Q: The target is a four helix bundle protein from Rhodospirillales. Its sequence is: MLLEVIYGELRDMWLVESQYEFSRFWLGQSRSYMSCAKARKRQPSLLVLMRLSQRLTSISAKYAAVATTEMERVNCYRLAALSDQVGNALGHQLLSGG

The starting binder is a nanobody: EVQLVESGGGLVQPGGSLRLSCAASGFTFDSFDRIGWVRRAPGKGEELVAGLAVLLQWTDYADSVKGRFTISADISKNTAYLQMNSLRVEDTAVYYCAKGNDGSDGGVIHWGQGTLVTVSS

Co-folded model of the target and the binder:
Amino acid sequence: MLLEVIYGELRDMWLVESQYEFSRFWLGQSRSYMSCAKARKRQPSLLVLMRLSQRLTSISAKYAAVATTEMERVNCYRLAALSDQVGNALGHQLLSGG
Amino acid sequence: EVQLVESGGGLVQPGGSLRLSCAASGFTFDSFDRIGWVRRAPGKGEELVAGLAVLLQWTDYADSVKGRFTISADISKNTAYLQMNSLRVEDTAVYYCAKGNDGSDGGVIHWGQGTLVTVSS
């Protein structure tokens, strides 16, 4: 599931500590959103993907501005890759929405 | 030596306010830090009451304190704060400042010594 992949990457980069935080900060949803979405195998809505994309763009820029170590520079590329994944999912929904 | 020093605790009546401080020494808070306030009441386990992710400018609170407590940090003063309003007897606890990092220090969470808050009439 796309959201689980994004969550796992952000957690590994120390940009989220729980599914509650992910649901609230990154997705703009209730704290239980991720557990409910997982249980029901629910695909994220356009709104959720747009919020996640906006957060990835904003946080990626802040991250890049302060990154100094090699690991932090690698994380800049990881964030860009996550942004691309979400952008692709957005594009698919927009083209198929109708 | 890397240390976190809490202050501002004391005795206060229900409905009162206190502001706790957490001063860092031996290191500087940076954008990748996560800062938390944890409390331990007699006969109870540890409760994370407030957290701040500096880079995200994101705060979150335990349901028991939401709307009454506010976490903040002043990076230029190397200090984090917990503003506690509308205090209740059940808020009586030792309050600890905690700092996480990105794992570059082996993933160790740094803790302060704690400051006692007593809410009693």

Where does it sit on the target?

A: The site spans helices and loops, combining hydrophobic target residues such as Phe25, Tyr63 and Val66 with charged ones such as Glu17, Glu21 and Arg24. Numbering is sequential along each chain, with no antibody scheme. All structures and outcomes here are computed predictions, unchecked by experiment.

Q: The first trial changes binder Trp58 to Tyr in CDR2, plus Asp102 to Gly and Gly103 to Met in CDR3. Trp58 lies against target Glu21, Arg24 and Phe25; Asp102 rests on target Trp14, which Gly103 grazes. What is the expected outcome?

A: Probably much improved binding, and this becomes the working design. Tyr58 keeps target Glu21 and Phe25 and hydrogen-bonds to Arg24. Gly102 only brushes target Trp14, while Met103 reaches target Met71 and Glu72. That added packing may help, though no edit is isolated.

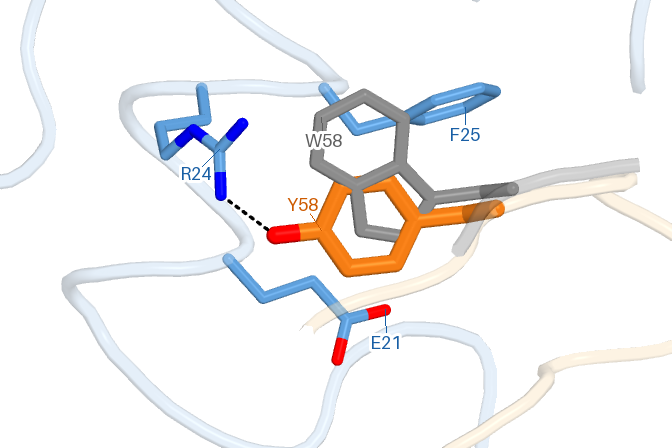
Trp58 to Tyr beside target Glu21, Arg24 and Phe25, with the old side chain gray, the new orange and target residues blue. Dashes in these pictures mark polar contacts in a single prediction; the description keeps to bonds found in a majority of the models.

Q: Arg34, in CDR1, forms salt bridges with target Glu17 and Glu21; Gly102 and Gly107 skim target Trp14. With Arg34 to Tyr, Gly102 to Ser and Gly107 to Ala, would binding suffer?

A: Yes, predicted binding suffers greatly. No reliable pose emerges, so new contacts are unknown. Losing a positive charge beside two glutamates is a plausible cause.

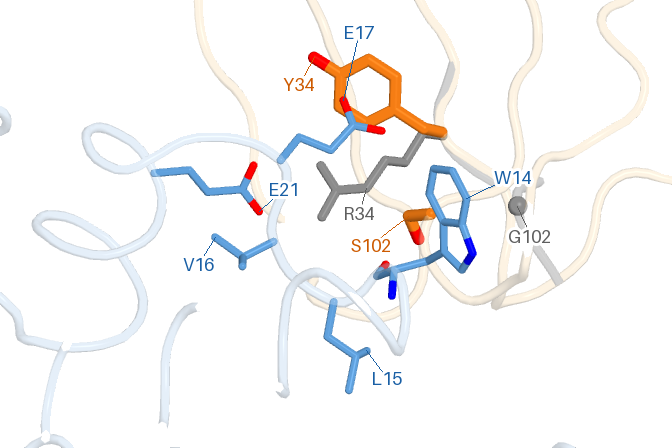
Arg34 to Tyr and Gly102 to Ser, overlaid on the earlier pose near target Trp14, Glu17 and Glu21.

Q: Phe32 contacts target Tyr63, Val66 and Glu72; Leu55, target Lys62 and Tyr63; Met103, target Met71 and Glu72. Do Phe32 to Trp, Leu55 to Tyr and Met103 to Tyr make a stronger or weaker candidate?

A: Far weaker, the prediction suggests. The binder cannot be placed with confidence; three larger side chains may overcrowd the site.

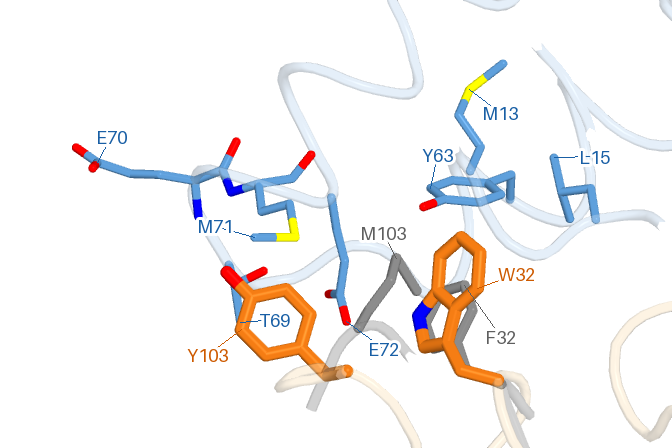
Met103 to Tyr and Phe32 to Trp, overlaid on the earlier pose near target Tyr63, Met71 and Glu72.

Q: Phe32 and Met103 start from those same contacts, and Gly100 has no lasting partner. What is expected of Phe32 to Tyr, Gly100 to Lys and Met103 to Phe?

A: Probably improved binding, and all three enter the working design. Tyr32 retains its packing and hydrogen-bonds to target Glu72, Lys100 forms a salt bridge with target Glu17, and Phe103 covers target Met71 and Glu72. The new polar contacts could contribute, but this trial cannot separate them.

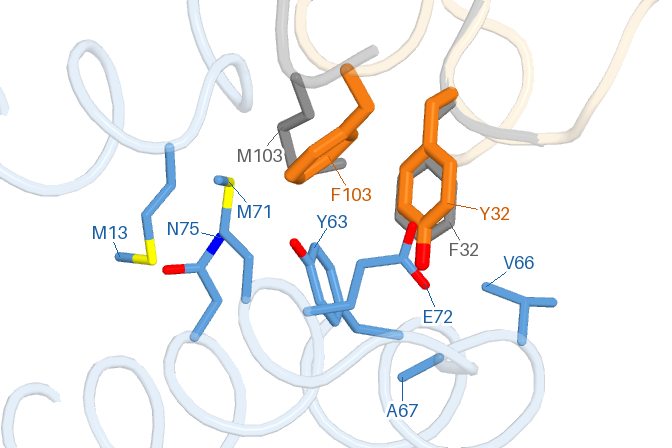
Met103 to Phe and Phe32 to Tyr near target Tyr63, Met71 and Glu72.

Q: Ser31 touches target Val66; Leu55, target Lys62; Tyr58, target Glu21 and Phe25. Would Ser31 to Leu, Leu55 to Trp and Tyr58 to His hurt binding?

A: Yes, modelled binding falls sharply. Leu31 and His58 keep those partners, while Trp55 meets target Leu15, Ile59 and Tyr63 and makes a backbone hydrogen bond with Lys62. However, Tyr32 loses target Val66, and Phe103 trades target Glu72 for Trp14 and Tyr63. The added bulk may displace neighboring loops.

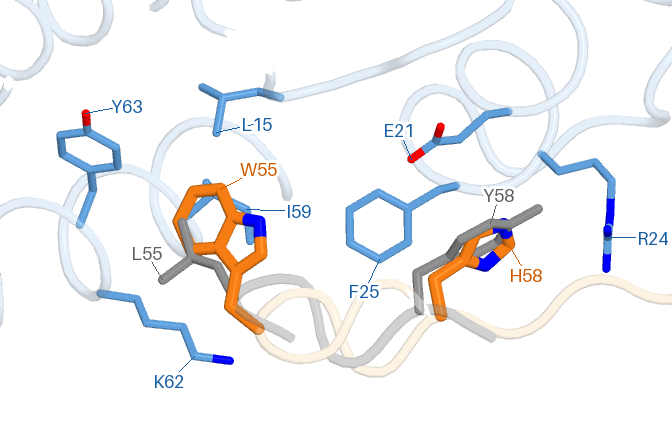
Leu55 to Trp and Tyr58 to His near target Phe25, Ile59 and Lys62.

Q: Is Tyr58 to Asn alone, replacing the ring against target Glu21 and Phe25, stronger or weaker?

A: Much weaker in the prediction, with no dependable pose. A short polar side chain probably cannot replace the ring's packing surface.

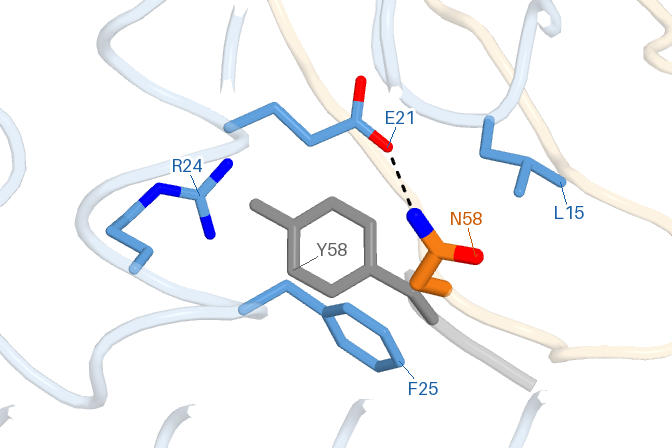
Tyr58 to Asn near target Glu21, Arg24 and Phe25.

Q: Tyr32 sits against target Tyr63, Val66 and Glu72, hydrogen-bonding to the last. What should Tyr32 to Arg do?

A: Binding is expected to diminish. Arg32 keeps target Val66, hydrogen-bonds to Thr68 and pairs with Glu72's charge, but leaves Tyr63. Ser31 also loses target Val66, and Phe103 shifts off target Met71. A salt bridge apparently cannot make up for the ring.

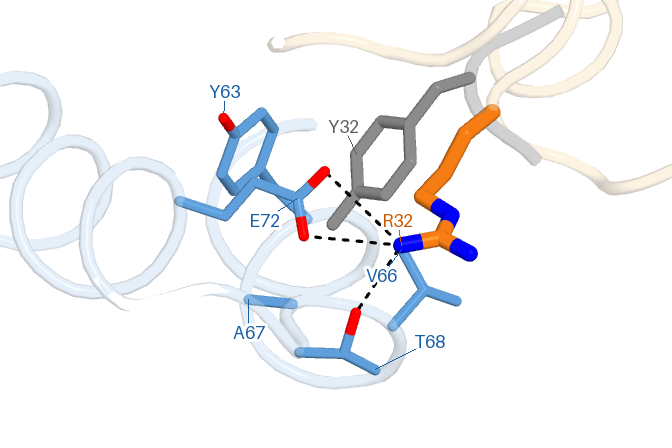
Tyr32 to Arg near target Tyr63, Thr68 and Glu72.

Q: Would binding suffer from Tyr32 to Phe, removing the hydroxyl beside target Glu72?

A: No, it is predicted to hold about steady, and the working design keeps Tyr32. Phe32 touches the same three target residues without the hydrogen bond, so the ring seems to matter most.

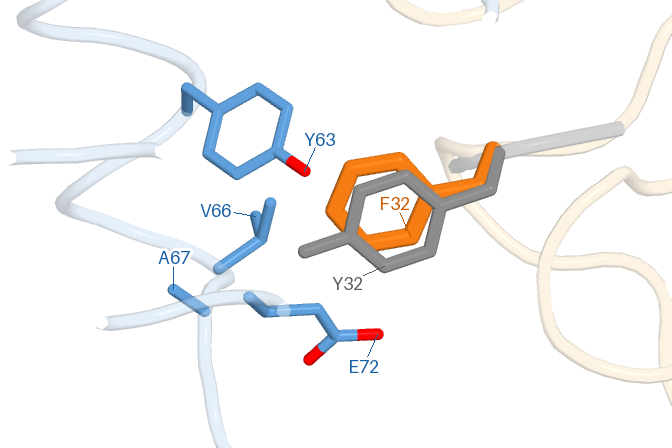
Tyr32 to Phe near target Tyr63, Val66 and Glu72.

Q: Suppose Tyr32 to Phe comes with Val54 to Pro and Ile109 to Val, two positions lacking stable target contacts. Stronger or weaker?

A: Far weaker, as computed. Phe32 keeps its packing and Ser31 loses target Val66, while Arg34 and Lys100 gain contacts with target Leu15 and Trp14, respectively. These shifts hardly explain the drop; proline may distort CDR2.

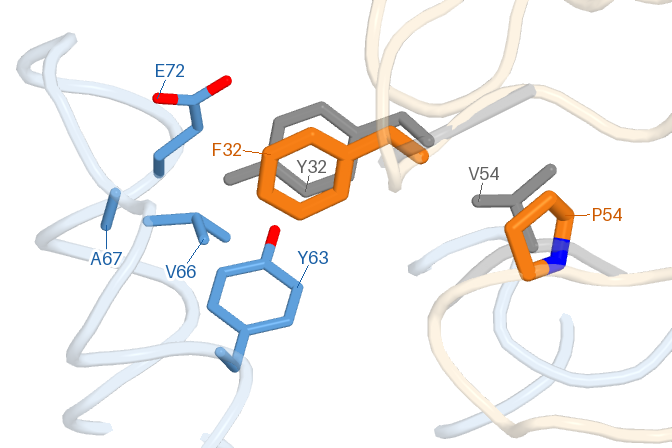
Tyr32 to Phe and Val54 to Pro, with target Tyr63, Val66 and Glu72.

Q: Ser31 meets target Val66, Leu56 nestles among target Leu15, Phe25 and Ile59, and Gly102 grazes target Trp14. What is expected from Ser31 to Thr, Leu56 to Phe and Gly102 to Arg?

A: Probably greatly diminished binding, with no trustworthy pose predicted. Phe56 may be too large for its hydrophobic niche, though either other edit could be responsible.

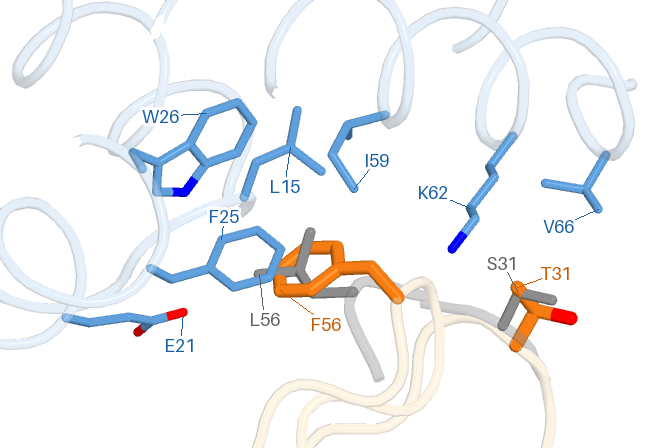
Leu56 to Phe and Ser31 to Thr near target Phe25, Ile59 and Val66.

Q: Tyr58 rests on target Glu21 and Phe25, Lys100 pairs with target Glu17, and Gly106 brushes target Trp14. Would Tyr58 to Phe, Lys100 to Glu and Gly106 to Asn harm binding?

A: Yes, predicted binding suffers. Phe58 contacts target Glu21, Arg24 and Phe25, and Asn106 has no consistent partner. Glu100 puts a negative charge near target Glu17, making repulsion a likely contributor.

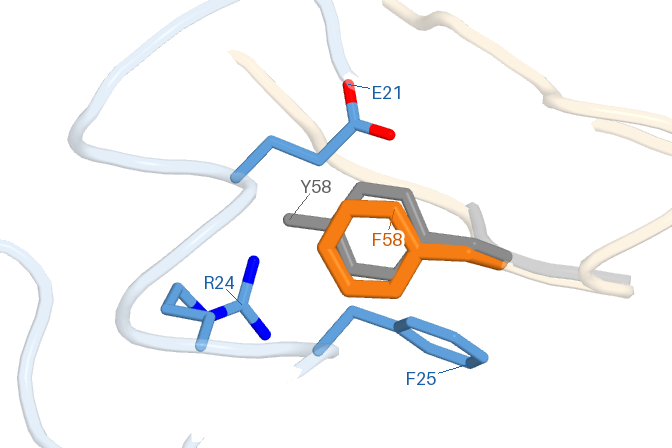
Tyr58 to Phe near target Glu21, Arg24 and Phe25.

Q: Take Tyr32 to Phe, Leu55 to Phe and Gly102 to Thr, whose target partners include Glu72, Lys62 and, faintly, Trp14, respectively. Stronger or weaker?

A: Much weaker, by prediction. Phe55 spreads over target Leu15, Ile59, Lys62 and Tyr63, and Thr102 meets target Trp14, but Phe32 loses target Glu72 and Ser31 loses target Val66. Again, a large residue at 55 may gain contacts at CDR1's expense.

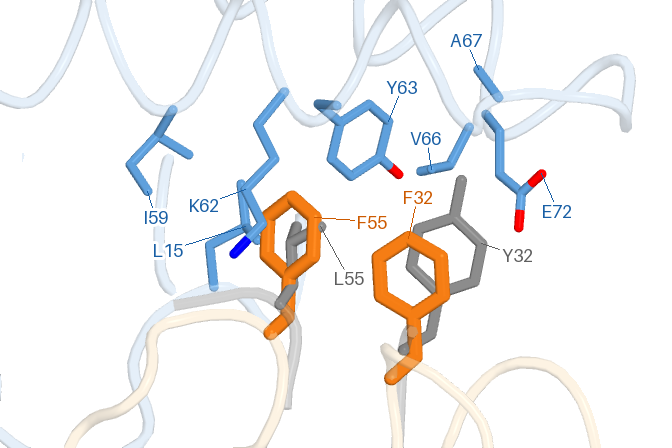
Leu55 to Phe and Tyr32 to Phe near target Lys62, Tyr63 and Glu72.

Q: What is the expected outcome of Tyr32 to Ser, replacing the ring on target Tyr63, Val66 and Glu72?

A: Probably a large loss of binding. Ser32 holds no lasting contact, and Ser31 and Phe103 lose target Val66 and Met71, respectively. Serine seems too small to cover this patch.

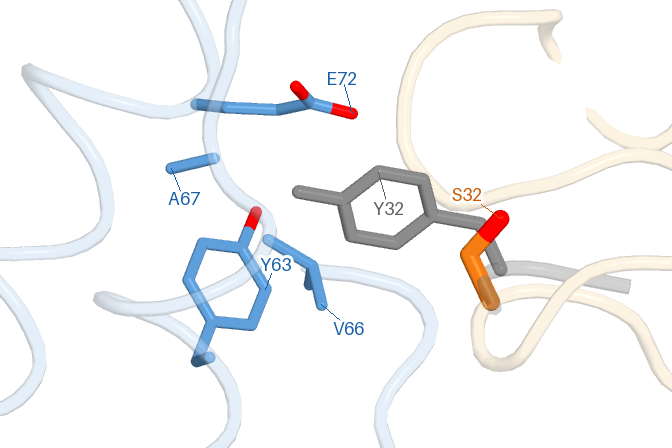
Tyr32 to Ser near target Tyr63, Val66 and Glu72.

Q: Gly107 only skims target Trp14. Would binding suffer with Gly107 to Gln?

A: No, modelled binding stays about level, and the edit is not carried forward. Gln107 also just grazes target Trp14, suggesting a peripheral position with room to spare.

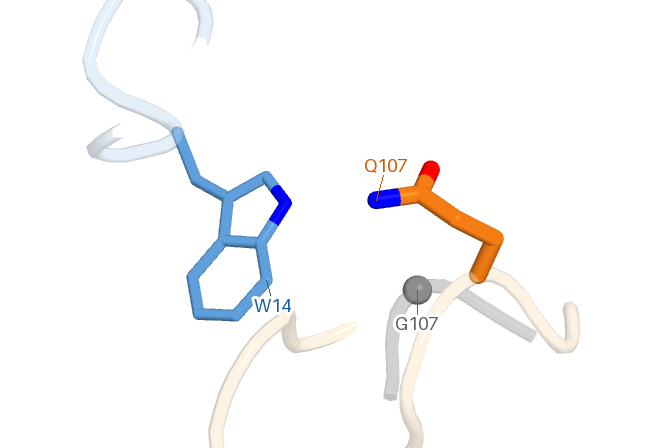
Gly107 to Gln near target Trp14.

Q: Tyr32 lies on the target's Tyr63 patch, Leu55 on its Lys62, and Tyr58 on its Glu21 and Phe25. Do Tyr32 to Asn, Leu55 to Ile and Tyr58 to Asn give a stronger or weaker candidate?

A: A far weaker one is predicted. Asn32 hydrogen-bonds to target Tyr63 and the Met13 backbone, Ile55 touches target Lys62 and Tyr63, and Asn58 keeps only target Phe25. Binder Asp63 loses its salt bridge with target Arg31. Removing both rings probably costs too much packing.

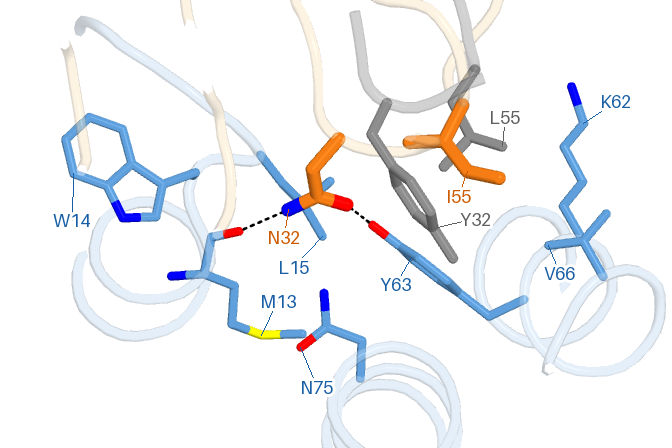
Tyr32 to Asn and Leu55 to Ile near target Met13, Lys62 and Tyr63.

Q: Arg34 bridges target Glu17 and Glu21, Leu55 touches target Lys62, and Phe103 covers target Met71 and Glu72. What should Arg34 to Glu, Leu55 to Ile and Phe103 to Ile do?

A: Binding is expected to drop steeply, and the binder's placement is uncertain. Glu34 would face two acidic residues, so repulsion is a reasonable suspect.

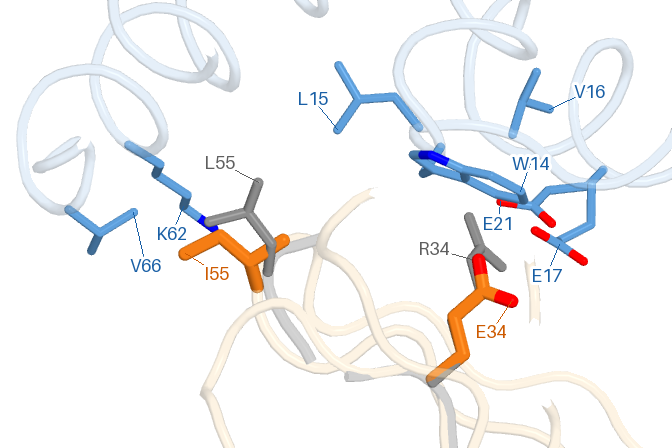
Arg34 to Glu and Leu55 to Ile, overlaid on the earlier pose near target Glu17, Glu21 and Lys62.

Q: Would Tyr32 to Asn alone, against target Tyr63, Val66 and Glu72, hurt binding?

A: Yes, severely, in the prediction. Asn32 hydrogen-bonds to target Glu72 but loses the packing, further evidence that the ring matters more than the bond.

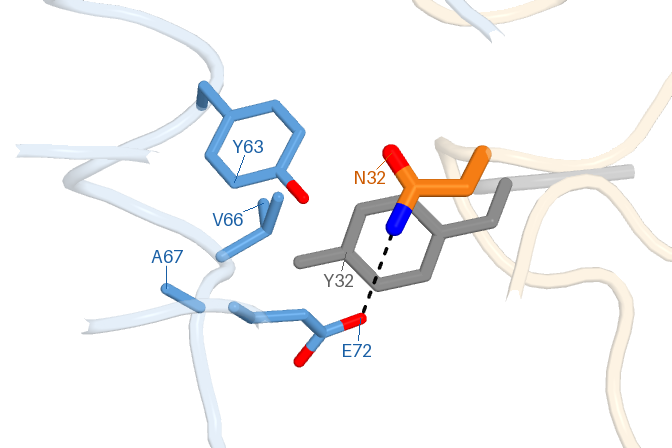
Tyr32 to Asn near target Tyr63, Val66 and Glu72.

Q: Consider Arg34 to Lys, at target Glu17 and Glu21; Phe103 to Pro, at target Met71 and Glu72; and Gly107 to Ala, beside target Trp14. Stronger or weaker?

A: Far weaker, as modelled, and the pose changes. Lys34 touches target Trp14 and bridges to Glu17 but not Glu21. Pro103 merely brushes target Glu21, and Ala107 has no stable contact. The lost salt bridge and a stiffened CDR3 may both contribute.

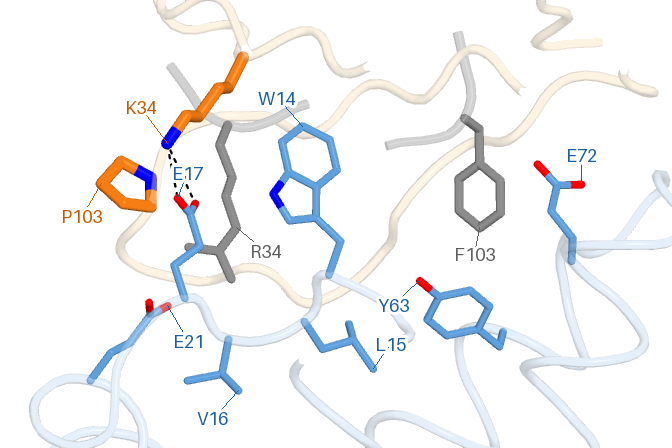
Arg34 to Lys and Phe103 to Pro near target Glu17, Glu21 and Glu72.

Q: Phe103 rests on target Met71 and Glu72. What is expected of Phe103 to Met?

A: Probably improved binding, and the edit joins the working design. Met103 touches only target Met71, so the contacts do not explain the gain; a flexible chain may fit more easily. Since Tyr and Phe are about equal at 32, this indirectly points to Lys100 for the fourth trial's gain, although that edit is never tested alone.

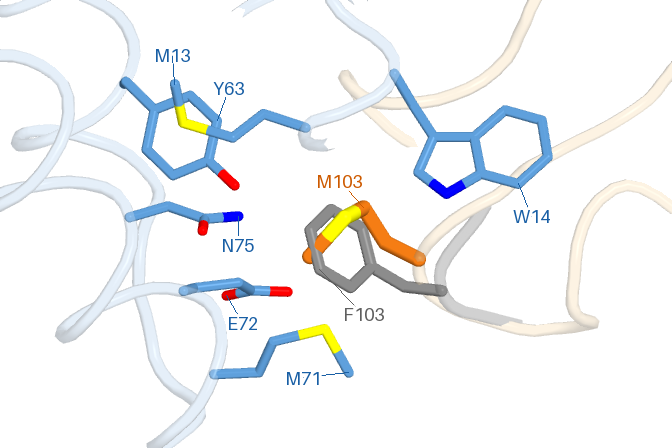
Phe103 to Met near target Met71, Glu72 and Asn75.

Q: Which design is best overall?

A: The one carrying Phe32 to Tyr, Trp58 to Tyr, Gly100 to Lys, Asp102 to Gly and Gly103 to Met. It is predicted to bind far better than the start, with a confidently modelled interface. Its sequence is: EVQLVESGGGLVQPGGSLRLSCAASGFTFDSYDRIGWVRRAPGKGEELVAGLAVLLQYTDYADSVKGRFTISADISKNTAYLQMNSLRVEDTAVYYCAKKNGMSDGGVIHWGQGTLVTVSS

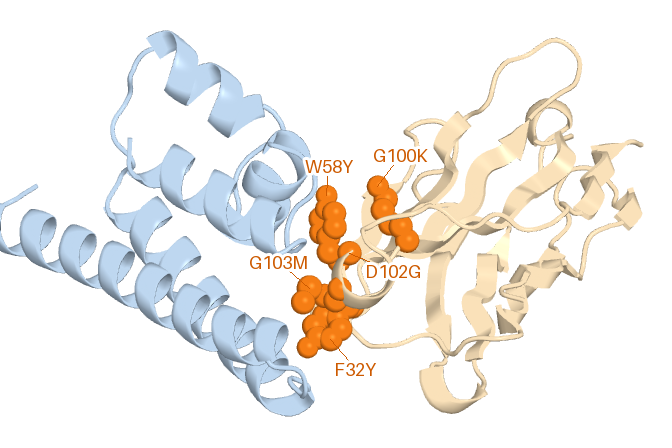
The final complex, target pale blue and binder pale orange, with side chains that differ from the start as orange spheres.

Q: What does this target want from a binder?

A: The predictions favor two aromatic anchors: Tyr or Phe at 32, against target Tyr63, Val66 and Glu72, and Tyr at 58, against target Glu21, Arg24 and Phe25. At 103 they prefer Met to Phe, beside target Met71.

On the looser evidence of combined edits, they favor positive charges facing the target's acids, with Arg34 reaching target Glu17 and Glu21 and Lys100 reaching target Glu17. They also favor leucines at 55 and 56, the first against target Lys62 and Tyr63, the second among target Leu15, Phe25 and Ile59. Binder Asp60 and Asp63 form salt bridges with target Arg24 and Arg31, but are never varied.

The predictions argue against small polar residues at either anchor and, more tentatively, against acids at 34 or 100, aromatic bulk at 55 or 56, and proline at 54 or 103.